# Side-chain replacements in a minibinder against the Marvinvirus tail terminator

The target is the tail terminator of Marvinvirus, or possibly one domain of it.

Target sequence: MAIELPAWWTEAAQKRTAALKIEDVMIALFTPLMQGVRCVYWLPTDEVTQQVLFEDSEAFLRIYRLDGEVDLDNRRCIHRVQFAGISESRNDSSRIMAFVQWVLYAYEHASYVTMPDGEKVSMRFLRETQGPFLDPQQIRDSRLVPVTVEVETSWPKGLPDPRQHLDM

Starting binder: SEDEEELEELEELLKEVDTPEEFRAFYRRFRRFAKRTGGKGKRVSTLFYRINKTSSEVLYRHGVGYFFRRR

A model of the two together, with the target as the first chain:
Amino acid sequence: MAIELPAWWTEAAQKRTAALKIEDVMIALFTPLMQGVRCVYWLPTDEVTQQVLFEDSEAFLRIYRLDGEVDLDNRRCIHRVQFAGISESRNDSSRIMAFVQWVLYAYEHASYVTMPDGEKVSMRFLRETQGPFLDPQQIRDSRLVPVTVEVETSWPKGLPDPRQHLDM
Amino acid sequence: SEDEEELEELEELLKEVDTPEEFRAFYRRFRRFAKRTGGKGKRVSTLFYRINKTSSEVLYRHGVGYFFRRR
Repeated sequence: MAIELPAWWTEAAQKRTAALKIEDVMIALFTPLMQGVRCVYWLPTDEVTQQVLFEDSEAFLRIYRLDGEVDLDNRRCIHRVQFAGISESRNDSSRIMAFVQWVLYAYEHASYVTMPDGEKVSMRFLRETQGPFLDPQQIRDSRLVPVTVEVETSWPKGLPDPRQHLDM
Repeated sequence: SEDEEELEELEELLKEVDTPEEFRAFYRRFRRFAKRTGGKGKRVSTLFYRINKTSSEVLYRHGVGYFFRRR
């Protein structure tokens, strides 16, 4: 049997799950902006070679939340997120990342990302904590260009208040 | 129209995709549709968002694929 969460949570969370995952916010932001680029958390691999599986010269933007924190006093979420441009050529990977960085810079003042359901998530770009570079484990694959940033999002709205359902 | 009907069919087929192999077959069909039609519009962008999420979820559910554990 699959896990079962309370109905008062499940019913509300189905409408608001995007606000809980920064990767979904970023996928919503970048998907309409880039043709030929798949925005994903996991990369498909060839089962035999274990290398990234590129079909029809497609490219990837890999989005992964490394960590973060919640600021309860100010009702804000801070996320450290890795973006990686991955394609069959380093130049294309770098072009993807330059564009991604430029889009993120436009959020230096808080502005909205509109989710597919119409919900607006306030997001602010705080800083780039690790710029593009090759680390020892990535040297063998120059087609991957990573950048790590910090972004701030508003506290999720419309989620149920647990205090109404807990014996506190 | 034929394009609207195919888009609707793609939207429904995506709901049934479970395996990486099924996803690859589905995705090739979506790419042909998007290339032929120009891939414009909010409905197509919404479908592409769902496709992007499904791409990772299918790999994760089946314990395959790749992610970068560092960074």

Every structure and outcome here is computed: a prediction, not an experiment, decides how each variant fares.

## R to D at position 24, K to E at position 53

The binder's R24 only grazes target L53 and E55, while its K53 forms a salt bridge with target D24. The modelled interaction gets much weaker, and no reliable pose emerges. Both replacements put negative charge near target acids, so repulsion is plausible.

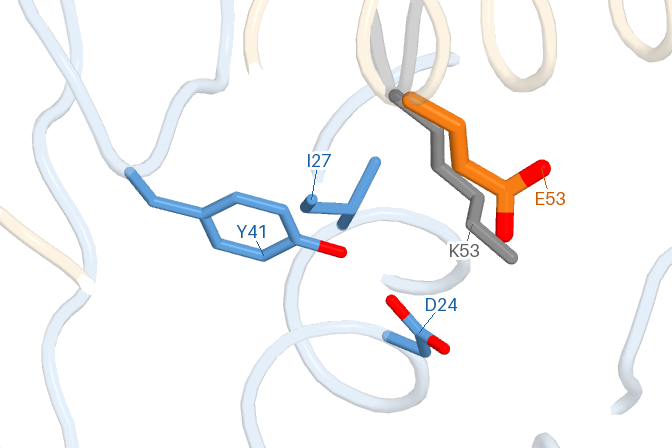
K to E at position 53, laid onto the earlier pose, with the old side chain gray, the new one orange and target D24, I27 and Y41 blue. Dashes in these pictures mark polar contacts in a single prediction; a bond that most other predictions lack is treated as absent in the text.

## N to Q at position 52, Y to E at position 60

In the binder's third helix, N52 hydrogen-bonds to target T31 and the backbone of C39, and Y60 rests against target W42. This pair greatly weakens the modelled interaction, leaving the binder's placement uncertain. Glutamine may be too long for asparagine's bonds, though either replacement could be responsible.

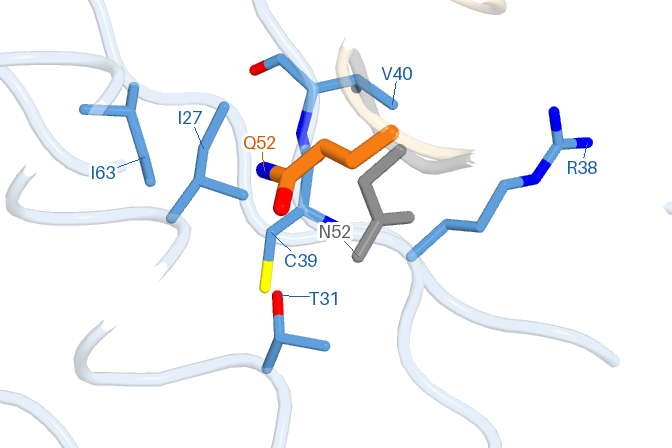
N to Q at position 52 on the earlier pose, near target T31, R38 and C39.

## N to A at position 52, R to K at position 71

The binder's N52 changes again, alongside R71, which just brushes target Q138. The modelled interaction is far weaker, with no dependable pose. Alanine's side chain cannot hydrogen-bond, a likelier cause than the mild replacement at the tail.

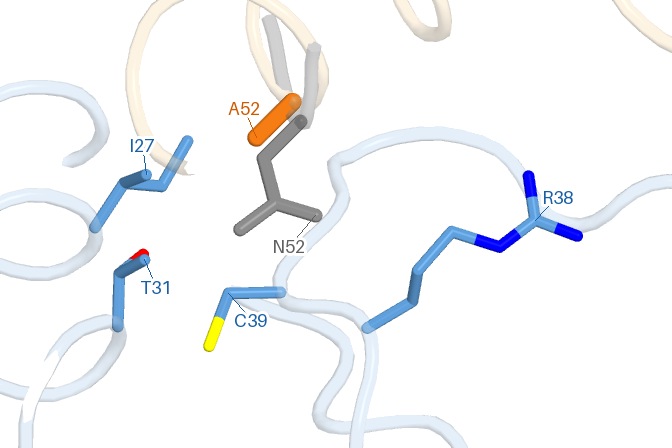
N to A at position 52 on the earlier pose, near target T31 and C39.

## Y to W at position 27, G to Y at position 65

Binder Y27, in the second helix, leans on target R38, and the binder's loop residue G65 skims target L43 and T45. The result is a much weaker modelled interaction and no settled pose. Added bulk at either site may not fit.

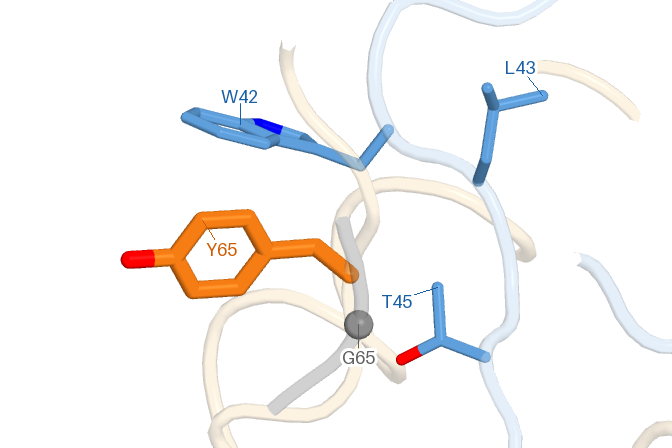
G to Y at position 65, beside target W42, L43 and T45.

## L to Y at position 59, Y to E at position 60

Binder L59 lies against target W42, L43 and P44, and binder Y60 also touches W42. The modelled interaction gets much stronger, making this the best design so far.

Y59 packs against target P44 and L53 and makes a backbone hydrogen bond to W42, which E60 still touches. Binder Y27 gains a bond to target E58, while binder N52 and S56 each lose one. The tyrosine's longer reach may help, but neither replacement is tested alone. Since E60 is tolerated here, Q52 looks the likelier cause of the earlier loss.

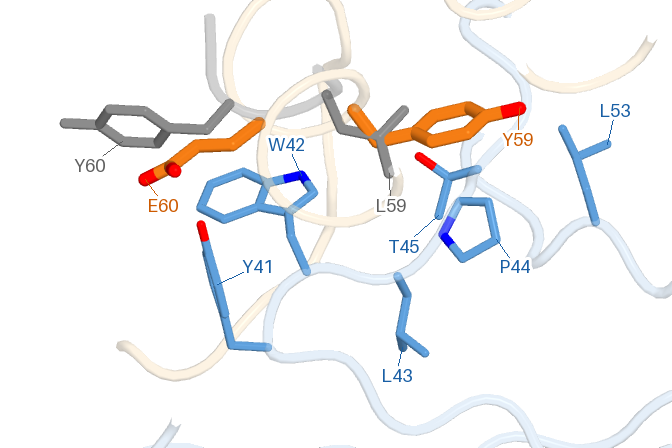
L to Y at position 59 and Y to E at position 60, with target W42, P44 and L53.

## Y to V at position 59, F to D at position 67

The binder's Y59 covers target P44 and L53, whereas its F67 now has no stable partner. With these replacements the modelled interaction weakens sharply, and the pose is unresolved. Valine is probably too short for that patch, though the aspartate may contribute.

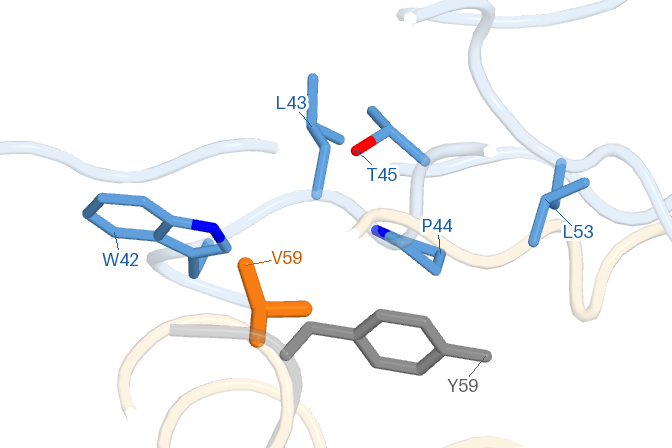
Y to V at position 59 on the earlier pose, near target W42, P44 and L53.

## Y to R at position 27, F to L at position 68

Binder Y27 contacts target R38 and E58, and binder F68 lies against target R62. The modelled interaction is about unchanged, so neither replacement is kept. R27 forms salt bridges with target E55 and E58 but sits near the positive R38, effects that may cancel. L68 contacts target I86 and L144.

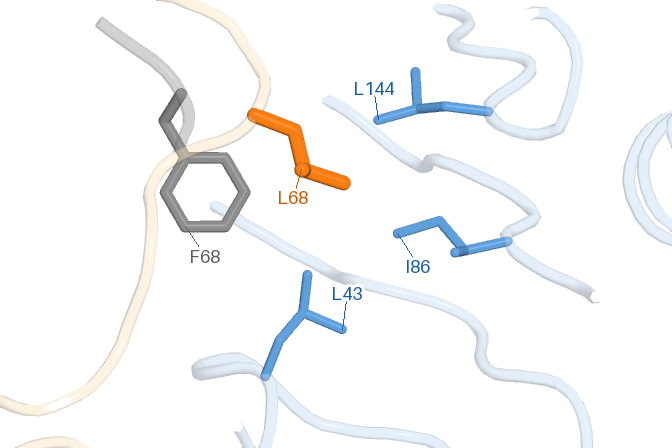
F to L at position 68 near target L43, I86 and L144, with the old binder laid onto the new pose.

## R to H at position 24, Y to M at position 49

In the best design so far, R24 has a salt bridge to target E55, and Y49 sits on target I27, A28 and P116. The modelled interaction becomes far weaker, without a trustworthy pose. Losing either the charge pair or the ring on that hydrophobic patch could explain it.

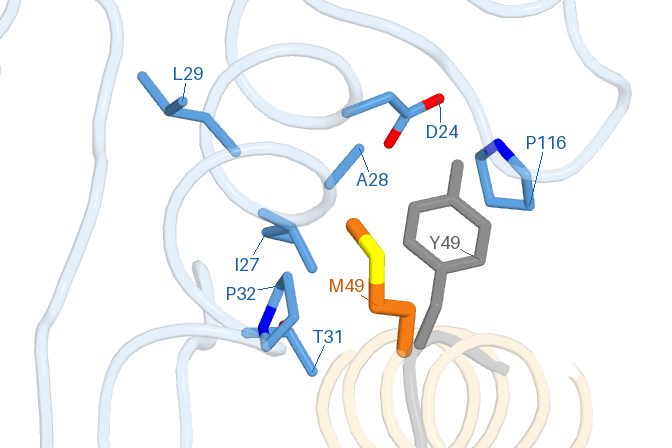
Y to M at position 49 on the earlier pose, near target I27, A28 and P116.

## Y to N at position 27, S to N at position 45

Binder Y27 touches target R38 and hydrogen-bonds to E58, while binder S45 hardly reaches target T31 and P32. The modelled interaction gets stronger, and both replacements carry forward.

The pose shifts. N27 hydrogen-bonds to target R38 and the D56 backbone, and N45 meets target P32 and bonds to Q35. Binder G39 and F48 also reach Q35, and binder N52 gains a bond to R38. Small amides seem to suit these polar surfaces, though their separate effects are unknown.

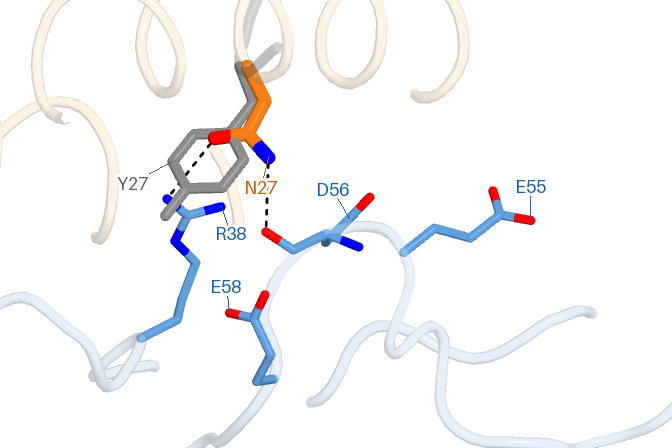
Y to N at position 27, with target R38, D56 and E58.

## Y to E at position 49, N to H at position 52

Binder Y49 covers the hydrophobic patch around target I27, and binder N52 bonds to target T31 and R38. A far weaker modelled interaction follows, with no clear pose. Glutamate probably suits that patch poorly, and histidine may not reproduce asparagine's bonds.

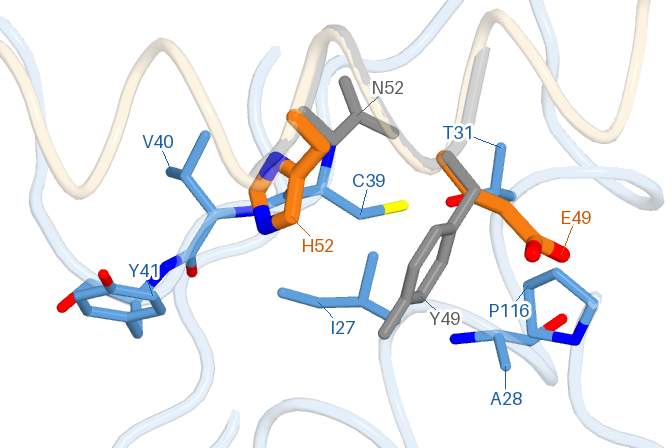
Y to E at position 49 and N to H at position 52 on the earlier pose, near target I27, T31 and P116.

## I to Y at position 51, E to Y at position 60

The binder's I51 grazes target R38, and its E60 rests on target W42. The modelled interaction weakens. Y60 still touches W42, and Y51 hydrogen-bonds to R38, but binder N27 trades its bonds to target R38 and D56 for one to E58. The new tyrosine at 51 may compete for R38.

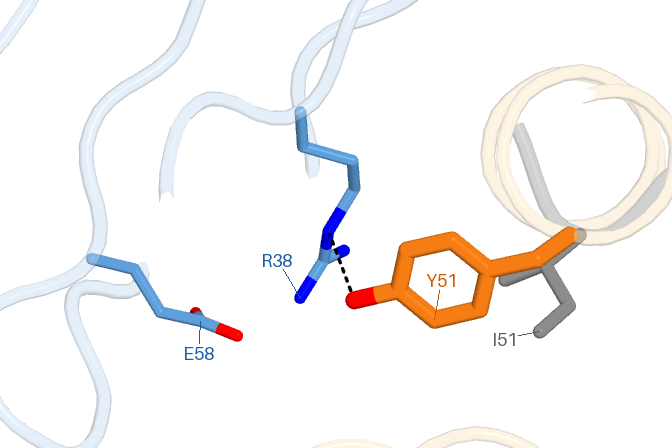
I to Y at position 51, beside target R38 and E58.

## E to D at position 57, F to L at position 68

Binder E57 lightly touches target Y41, and binder F68 has no lasting contact. The modelled interaction holds about level, and the variant is set aside. D57 adds a hydrogen bond to Y41 without evident benefit, and L68 finds no regular partner.

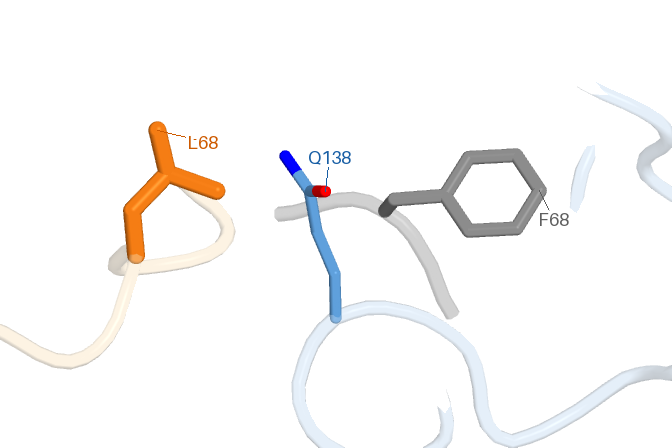
F to L at position 68 near target Q138, with the old binder laid onto the new pose.

## F to W at position 23, R to H at position 31

Binder F23 brushes target R38 and D56, while binder R31 forms a salt bridge with target E58. Here the modelled interaction gets much weaker. Both new side chains contact R38, but the salt bridge goes, the pose shifts and contacts with target Q35 disappear. R31 may help hold the binder in register.

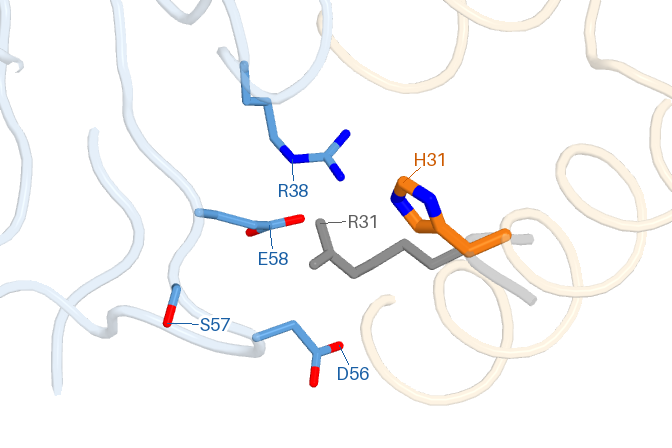
R to H at position 31, with target R38, D56 and E58.

## R to Y at position 31, K to A at position 53

The binder's R31 and K53 pair with target E58 and D24, respectively. Replacing both leaves the modelled interaction far weaker and the pose undefined, probably because neutral side chains cannot keep those salt bridges.

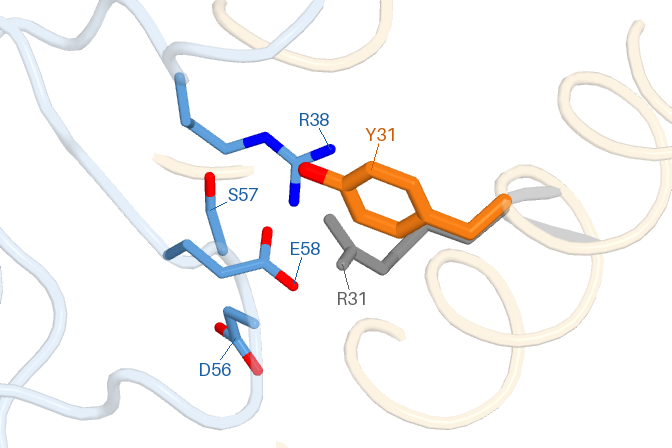
R to Y at position 31 on the earlier pose, near target R38 and E58.

## K to E at position 53, F to L at position 67

Binder K53 pairs with target D24, and binder F67 lacks a consistent contact. The modelled interaction weakens greatly, with no reliable pose. As in the first variant, repulsion between E53 and target D24 is a likely reason.

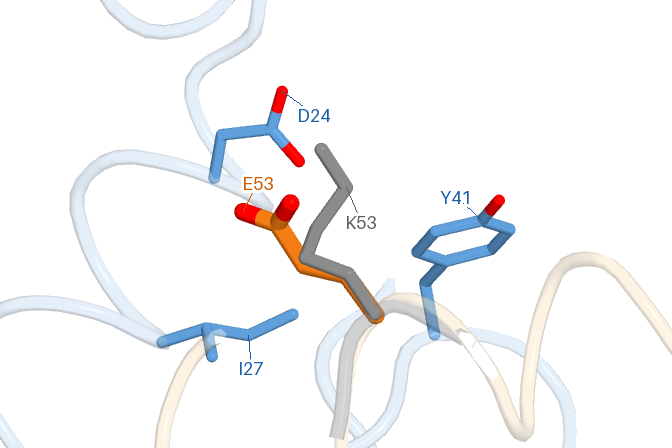
K to E at position 53 on the earlier pose, near target D24, I27 and Y41.

## V to P at position 64, F to R at position 67

In the binder's tail, V64 touches target T45 and E47, while F67 has no fixed partner. Little changes in the modelled interaction, and the best design so far stands. P64 contacts target Q50 instead, perhaps an even trade, and R67 stays unengaged.

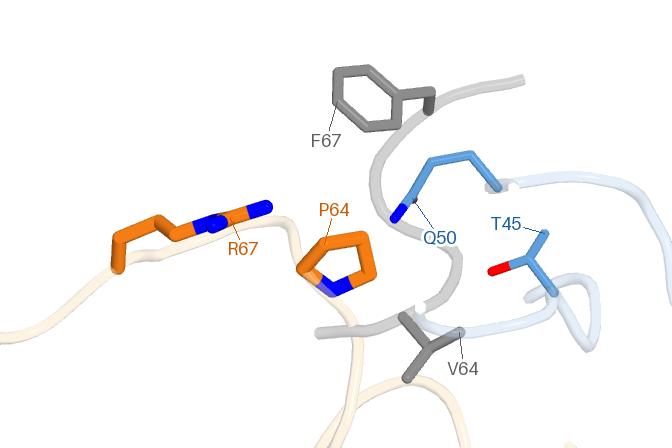
V to P at position 64 and F to R at position 67 near target T45 and Q50, with the old binder laid onto the new pose.

## R to T at position 70, R to D at position 71

Neither of these binder arginines holds a steady target contact. The modelled interaction stays about the same, so the arginines remain. T70 hydrogen-bonds to target Q82 and D71 skims target Q138, but the tip of the chain appears to matter little.

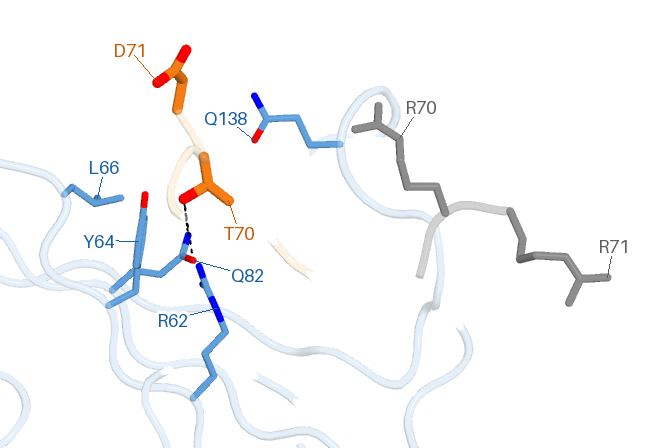
R to T at position 70 and R to D at position 71 near target Q82 and Q138, with the old binder laid onto the new pose.

## S to W at position 56, R to Q at position 71

Binder S56 nestles against target Y41 and bonds to its backbone, while binder R71 has no stable contact. The modelled interaction comes out much weaker, with no convincing pose. Position 71 has already tolerated a change, so crowding by tryptophan is the likelier cause.

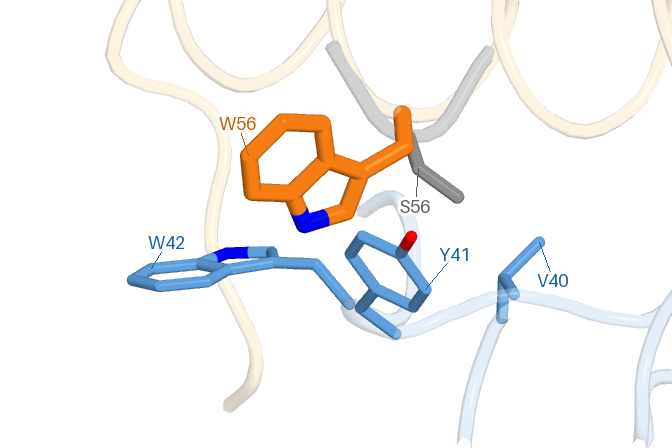
S to W at position 56, beside target V40, Y41 and W42.

## F to R at position 48, F to P at position 67

Binder F48 lies against target T31 and Q35, and binder F67 has no regular partner. The modelled interaction strengthens, and both replacements are kept.

R48 still touches T31, and P67 meets target W42. Binder Y66 gains a backbone-to-backbone bond with target L43 and binder Y49 reaches target M115, although binder N45 loses its bond to Q35. Proline may steady the tail, but its effect cannot be separated from the arginine's.

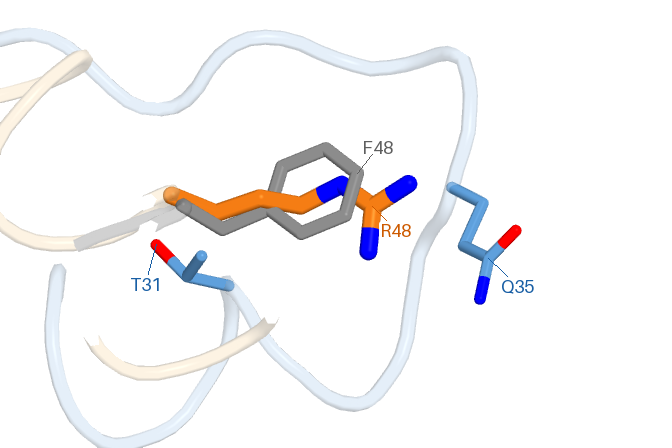
F to R at position 48, with target T31 and Q35.

## The best design overall

Final sequence: SEDEEELEELEELLKEVDTPEEFRAFNRRFRRFAKRTGGKGKRVNTLRYRINKTSSEVYERHGVGYPFRRR

This binder differs from the start in carrying N27, N45, R48, Y59, E60 and P67, and its modelled interaction is much stronger.

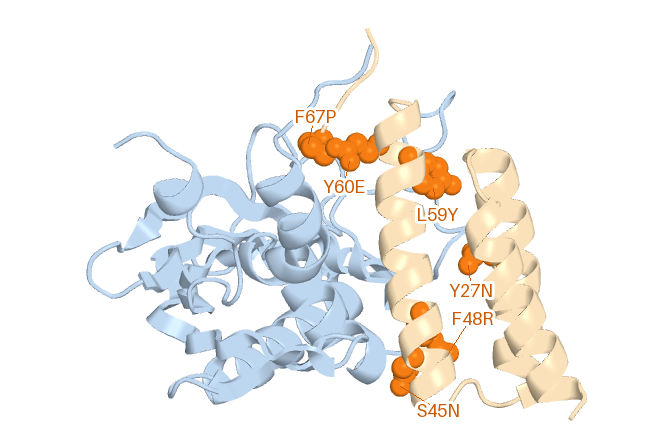
The final complex, with the target pale blue, the binder pale orange and side chains that differ from the start as orange spheres.

## What this target wants from a binder

Replacements always come in pairs here, so preferences at single positions are inferences.

Along the binder's third helix, the predictions favor tyrosine at 49 on the hydrophobic patch of target I27, A28 and P116, and asparagine at 52 bonding to target T31 and R38. They also favor lysine at 53 opposite target D24, a small serine at 56 against target Y41, and tyrosine at 59 over target P44 and L53.

Around that core, they favor arginine at 31 for target E58, asparagines at 27 and 45, and a tail lying along target W42 and L43, with proline at 67 accompanied by arginine at 48. Binder positions 57, 64, 68, 70 and 71 tolerate some change.

The predictions argue against removing or reversing the positive charges that face target acids, altering N52, giving up the rings at 49 and 59, and adding bulk at 56 or around target R38.